The target, a SnoaL-like protein from Bacillales, had the sequence: MSTQSNNLKVECTENCGNSPKKMLLKELSIAFAENKISFCMDWMTDDVVWDLIGDKQIQGKANFEKVLIQMQGRRALELHIHNIITHGNTGSVNGTLLLNDQQSVAFCDVYNFRGTVKNAKIKAITSYVIKIS

The starting binder, a nanobody (VHH), had the sequence: QVQLVESGGGLVQSGDSLRLSCTASGRVSSVLIMGWYRQAPGKRRELVADIILIFFTGYADSVKGRFTISRDNTKDTVYLQMNSLKPEDTAVYYCNAEDILLNKDYWGKGTQVTVSS

The site spanned a helical stretch of the target (Asn63, Lys66, Val67, Gln70 and Met71), the following loop residue Arg74, and strands bearing Asp55, Lys56, Ile58 and Val129. In the starting complex, CDR3 lay against the helix, while CDR1 and CDR2 each reached both helix and strands. Residues are numbered sequentially along each chain, without an antibody numbering scheme. All structures and effects described here were predicted, and none was measured.

The first variant, with valine in place of Ile33 in CDR1, was predicted to be neutral. Valine rested against target Gln70 as isoleucine had, suggesting that the extra carbon was dispensable. A new backbone hydrogen bond from binder Phe55 to target Gln103 brought no evident advantage, and the starting design was retained.

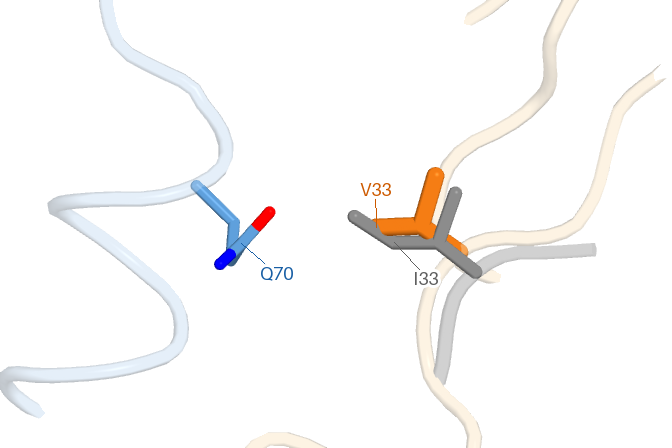
Valine in place of Ile33 beside target Gln70, with the old side chain in gray, the new one in orange and target residues in blue. In every panel, a dashed line is a polar contact in that particular model; the description keeps to bonds found in a majority of the models.

Tyrosine in place of Phe55 in CDR2, together with glutamine in place of Glu98 in CDR3, was expected neither to help nor to hurt. Tyrosine preserved the packing against target Val129 and added a hydrogen bond to its backbone. Binder Glu98 had only grazed target Gln70, and glutamine made no lasting contact. Neither mutation was kept.

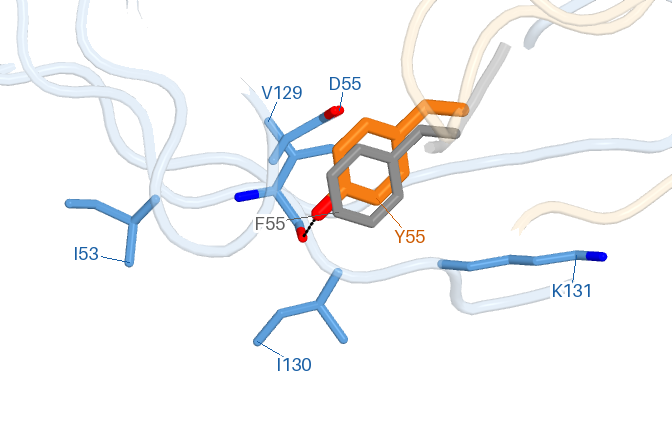
Tyrosine in place of Phe55, with target Asp55, Val129 and Lys131.

Leucine in place of Phe55 had a neutral predicted effect and was not adopted. It still lay against target Val129, and its backbone formed a hydrogen bond to target Gln103. This nonpolar contact apparently did not require an aromatic ring.

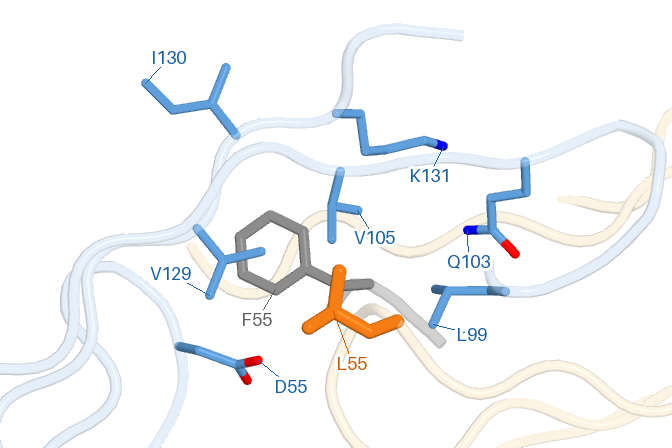
Leucine in place of Phe55, with target Leu99, Gln103, Val105 and Val129.

With valine in place of Phe55, the prediction was again neutral. The short, branched side chain touched target Val105 as well as Val129, perhaps making up for the lost surface of the ring. The starting sequence remained the best design so far.

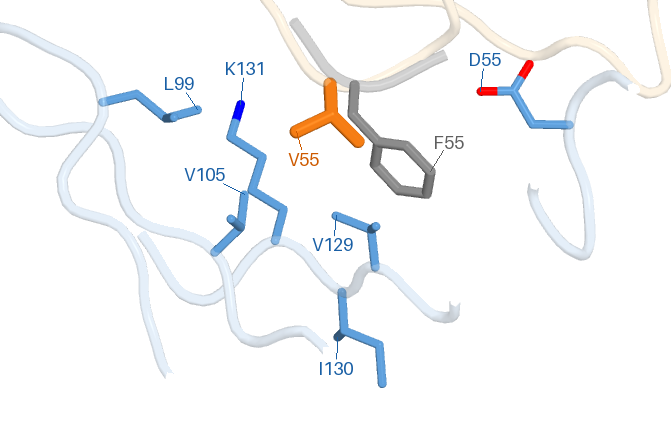
Valine in place of Phe55, with target Leu99, Val105 and Val129.

Leucine in place of Ile33 was expected to make little difference and was set aside. Whereas isoleucine had packed against target Gln70, leucine only brushed Gln70 and Arg74. Close packing here therefore seemed unnecessary, at least with a hydrophobic replacement.

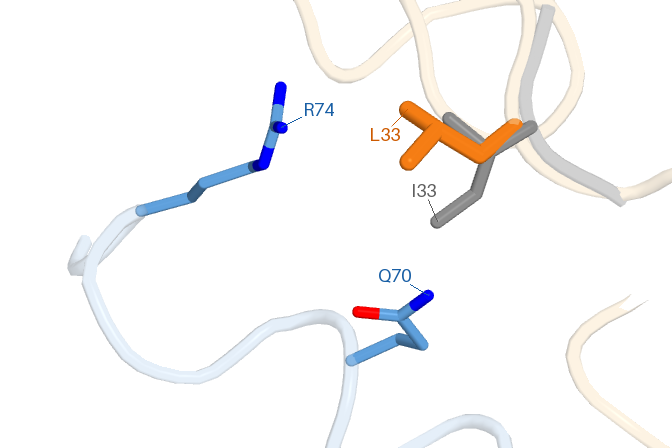
Leucine in place of Ile33, with target Gln70 and Arg74.

Leucine in place of Ile52 in CDR2 was predicted to be beneficial, and this variant became the best design so far. Both isomers contacted target Gln70, Met71 and Arg74, but binder Leu101 now made a backbone hydrogen bond to target Lys66. Moving the side-chain branch farther from the backbone may have let the binder settle more closely against the helix.

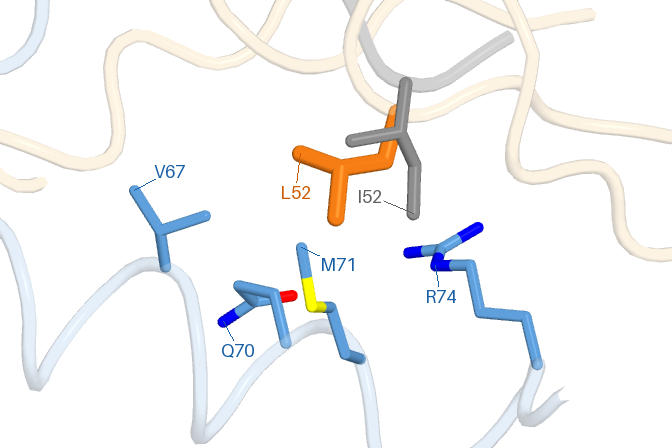
Leucine in place of Ile52, with target Val67, Gln70, Met71 and Arg74.

The next variant combined serine in place of Leu32 in CDR1 with valine in place of Ile100 in CDR3, and was expected to hurt. Serine traded leucine's packing against target Lys56 and Ile58 for a hydrogen bond to Gln70. Valine kept contact with target Gln70 but touched Lys66 instead of Val67, and the backbone hydrogen bond of binder Leu101 disappeared. Reduced nonpolar contact was a plausible cause, although neither mutation was tested alone. Both were discarded.

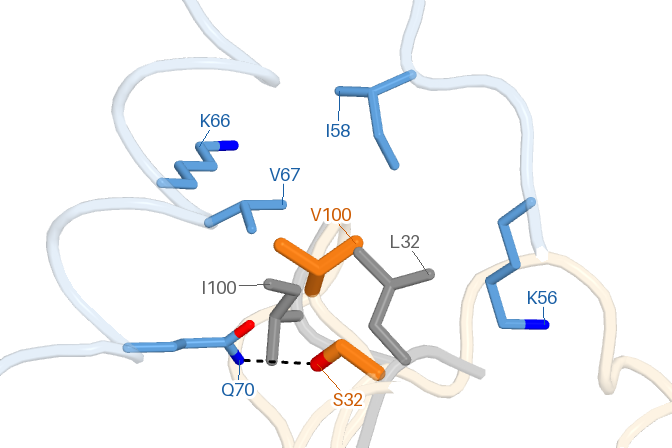
Serine in place of Leu32 and valine in place of Ile100, with target Lys56, Ile58, Lys66, Val67 and Gln70.

Isoleucine in place of Val31 in CDR1, paired with glycine in place of Asp50 in CDR2, was predicted to be strongly deleterious and was rejected. Position 31 remained at the margin of target Lys56. Glycine, however, removed the salt bridge to target Arg74, and binder Leu52 also lost its packing against that arginine. The aspartate may have both balanced the charge and held the arginine in position, although a contribution from position 31 could not be excluded.

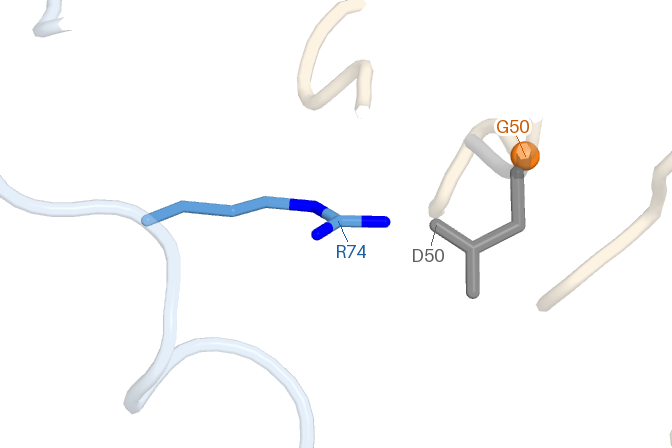
Glycine in place of Asp50, with target Arg74.

Arginine in place of Leu53 in CDR2 was expected to hurt considerably. The leucine had nestled against target Leu52, Asp55 and Lys56, whereas the variant could not be placed reliably on the target, leaving its contacts unknown. A long cationic side chain probably suited this partly nonpolar spot beside a lysine poorly, despite the nearby aspartate. Leucine was retained.

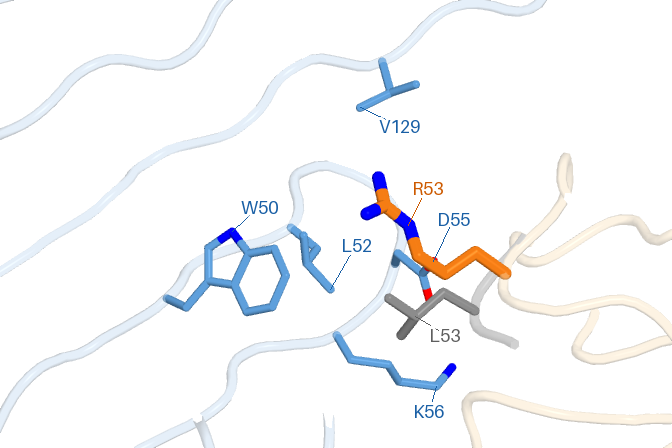
Arginine in place of Leu53, with target Trp50, Leu52, Asp55 and Lys56.

For tyrosine in place of Ile54 in CDR2, the predicted effect was neutral. Tyrosine maintained both the packing and the backbone hydrogen bond with target Asp55, and added a hydrogen bond to the backbone of target Val129. Binder Asp76 also gained a salt bridge to target Lys56. These polar contacts may only have repaid the cost of displacing water, and the mutation was not kept.

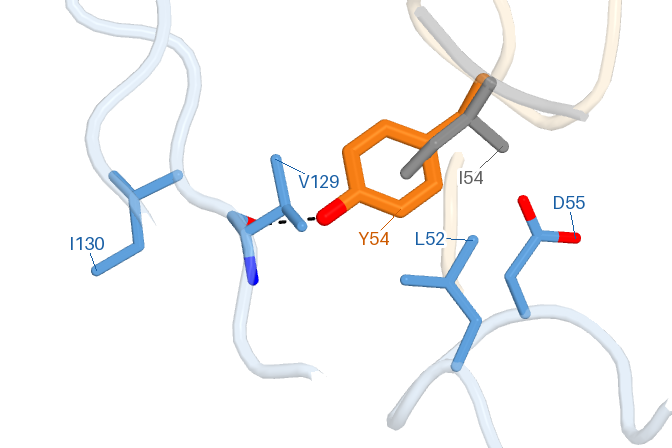
Tyrosine in place of Ile54, with target Leu52, Asp55 and Val129.

Two CDR2 mutations, isoleucine in place of Phe55 and lysine in place of Gly58, were together expected to help, and both were carried forward. The phenylalanine had contacted target Leu52 and Val129, whereas isoleucine contacted Leu99 and Val129. Lysine lay along target Arg74, supplying packing that glycine had lacked but bringing two positive charges close. Binder Leu53 also reached target Trp50, while binder Tyr59 and the backbone of framework Ile69 formed hydrogen bonds to target Gln103. The broader interface may have outweighed any repulsion, but neither mutation could be credited alone.

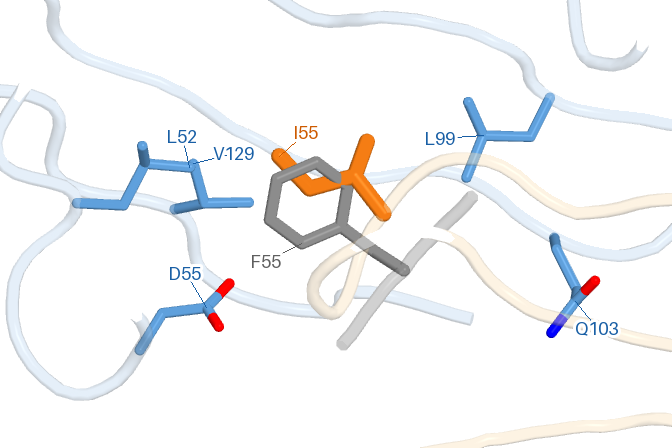
Isoleucine in place of Phe55, with target Leu52, Leu99, Gln103 and Val129.

Glycine in place of Ile54 was predicted to be beneficial and entered the best design so far. Position 54 and binder Asn73 both gave up their packing and hydrogen bonds with target Asp55. In exchange, framework Arg71 formed a salt bridge with that aspartate and no longer sat near the like charge of target Lys56. Binder Ile55 gained contact with target Val105, and binder Phe56 with target Leu99. Glycine's small size and backbone freedom probably allowed a rearrangement that isoleucine and tyrosine did not.

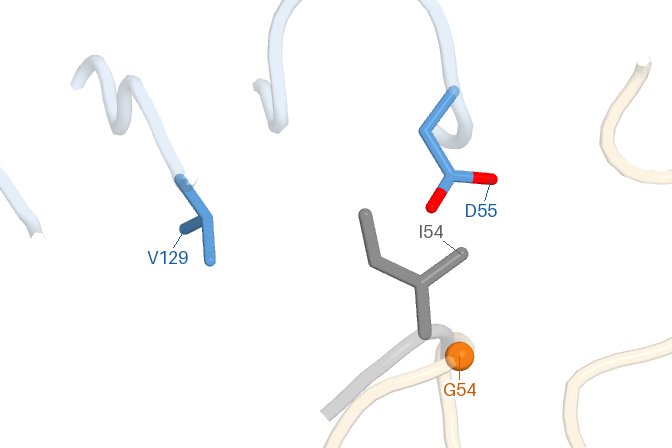
Glycine in place of Ile54, with target Asp55 and Val129.

A strongly deleterious effect was predicted for arginine in place of Ile100, which was rejected. Arginine still touched target Gln70 but no longer Val67. Binder Leu101 gained packing against target Lys66, while binder Tyr59 lost its hydrogen bond to target Gln103. Both variants altered at position 100 had lost the Val67 contact, suggesting that this part of the helix favored a hydrophobic side chain large enough to cover it.

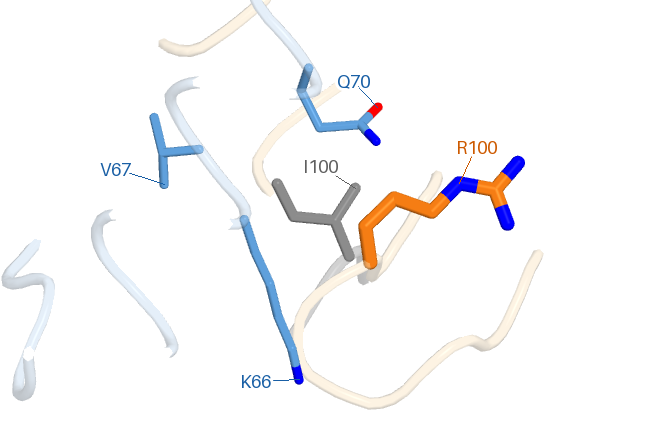
Arginine in place of Ile100, with target Lys66, Val67 and Gln70.

Tryptophan in place of Ser29 in CDR1, combined with phenylalanine in place of Ile55, was expected to hurt substantially, and neither was kept. Position 29 only skimmed target Lys56 with either side chain. Phenylalanine retained target Val105 and Val129 but lost Leu99, and the hydrogen bond from binder Tyr59 to target Gln103 was again absent. The ring, earlier interchangeable with leucine or valine, may have fitted the rearranged loop poorly, although the bulky tryptophan could also have been responsible.

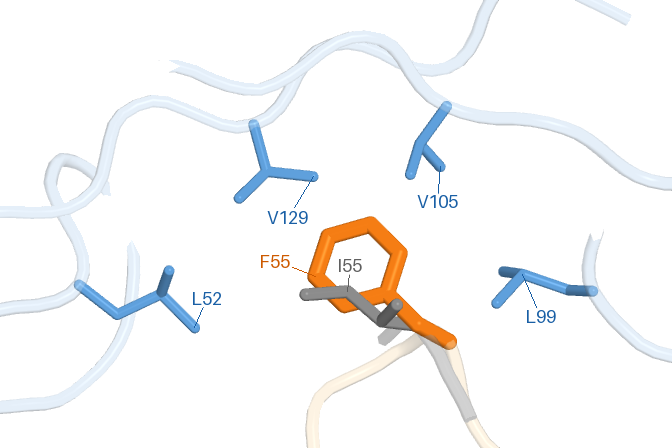
Phenylalanine in place of Ile55, with target Leu99, Val105 and Val129.

Glycine in place of Ile55 was predicted to be highly deleterious and was discarded. It removed the side chain that had covered target Leu99, Val105 and Val129, and no dependable binding arrangement emerged. Loss of this hydrophobic contact was the likely cause, perhaps compounded by the flexibility of two consecutive glycines.

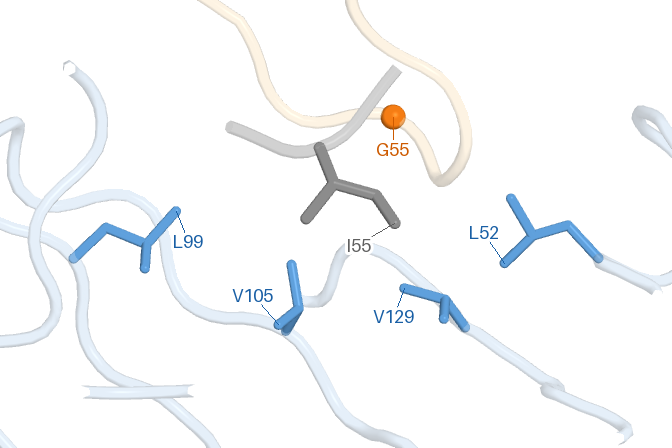
Glycine in place of Ile55, with target Leu99, Val105 and Val129.

Threonine in place of Ile33 was expected to hurt, so isoleucine stayed. Packing against target Gln70 gave way to a glancing contact with Arg74. That loss alone did not explain the result, since leucine had loosened the same contact without penalty. Because the similarly shaped valine had also been tolerated, threonine's polar hydroxyl was a possible cause, although those variants were made in an earlier background.

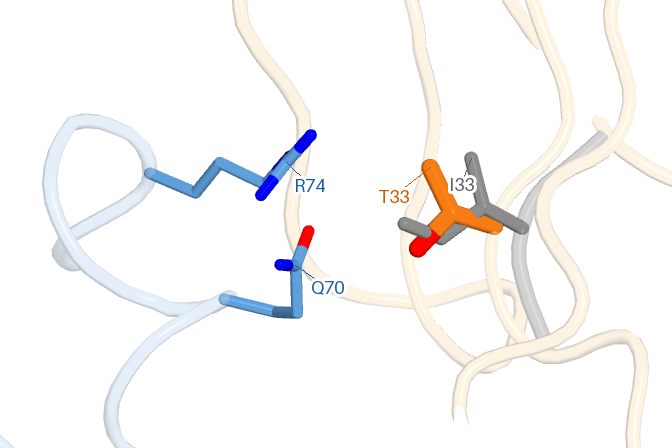
Threonine in place of Ile33, with target Gln70 and Arg74.

A variant with tryptophan in place of Leu52 and tyrosine in place of Phe56, both in CDR2, was predicted to be strongly deleterious and was dropped. Tryptophan kept target Met71 and Arg74 and reached Trp50 and Val67, but lost Gln70. Tyrosine kept target Met71, Arg74 and Leu99 but lost Leu97, and binder Ile55 parted from target Val105. Extra bulk, or a hydroxyl among nonpolar residues, may have disturbed the fit of the loop; the two effects were not separated.

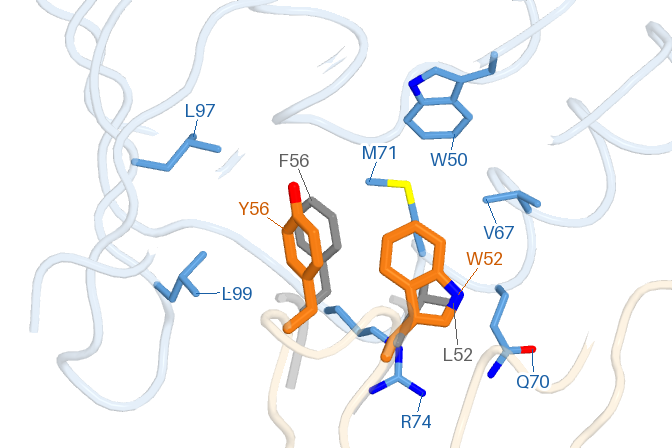
Tryptophan in place of Leu52 and tyrosine in place of Phe56, with target Trp50, Val67, Gln70, Met71, Arg74, Leu97 and Leu99.

The best design overall carried leucine in place of Ile52, glycine in place of Ile54, isoleucine in place of Phe55 and lysine in place of Gly58. Together, these CDR2 mutations were predicted to be strongly beneficial relative to the start, and the interface was modelled with confidence.

Its sequence was: QVQLVESGGGLVQSGDSLRLSCTASGRVSSVLIMGWYRQAPGKRRELVADILLGIFTKYADSVKGRFTISRDNTKDTVYLQMNSLKPEDTAVYYCNAEDILLNKDYWGKGTQVTVSS

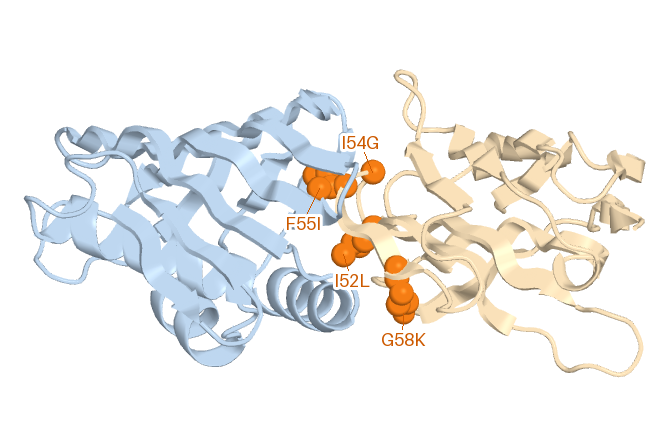
The final complex, with the target in pale blue, the binder in pale orange and the side chains that differ from the start as orange spheres.

Overall, the predictions favored a binder with a closely fitting hydrophobic CDR2. Binder Leu52 lay against target Gln70, Met71 and Arg74, and binder Leu53 against target Trp50 and Lys56. Binder Ile55 and Phe56 together covered the target patch formed by Met71, Leu97, Leu99, Val105 and Val129. On the flanks, the favored designs kept nonpolar side chains at binder positions 32 and 33, and isoleucine at 100 against target Val67.

The preferred charge pairs joined binder Asp50 to target Arg74 and binder Arg71 to target Asp55, the latter appearing with glycine at binder position 54. Lysine at 58 was supported only in combination with isoleucine at 55. The predictions argued against arginine at binder position 53 or 100, glycine at 55 and threonine at 33. Less directly, paired mutations cautioned against removing Asp50, shrinking Leu32 and Ile100, or enlarging the final side chains at 52, 55 and 56. Additional hydrogen bonds were not in themselves enough to improve predicted binding.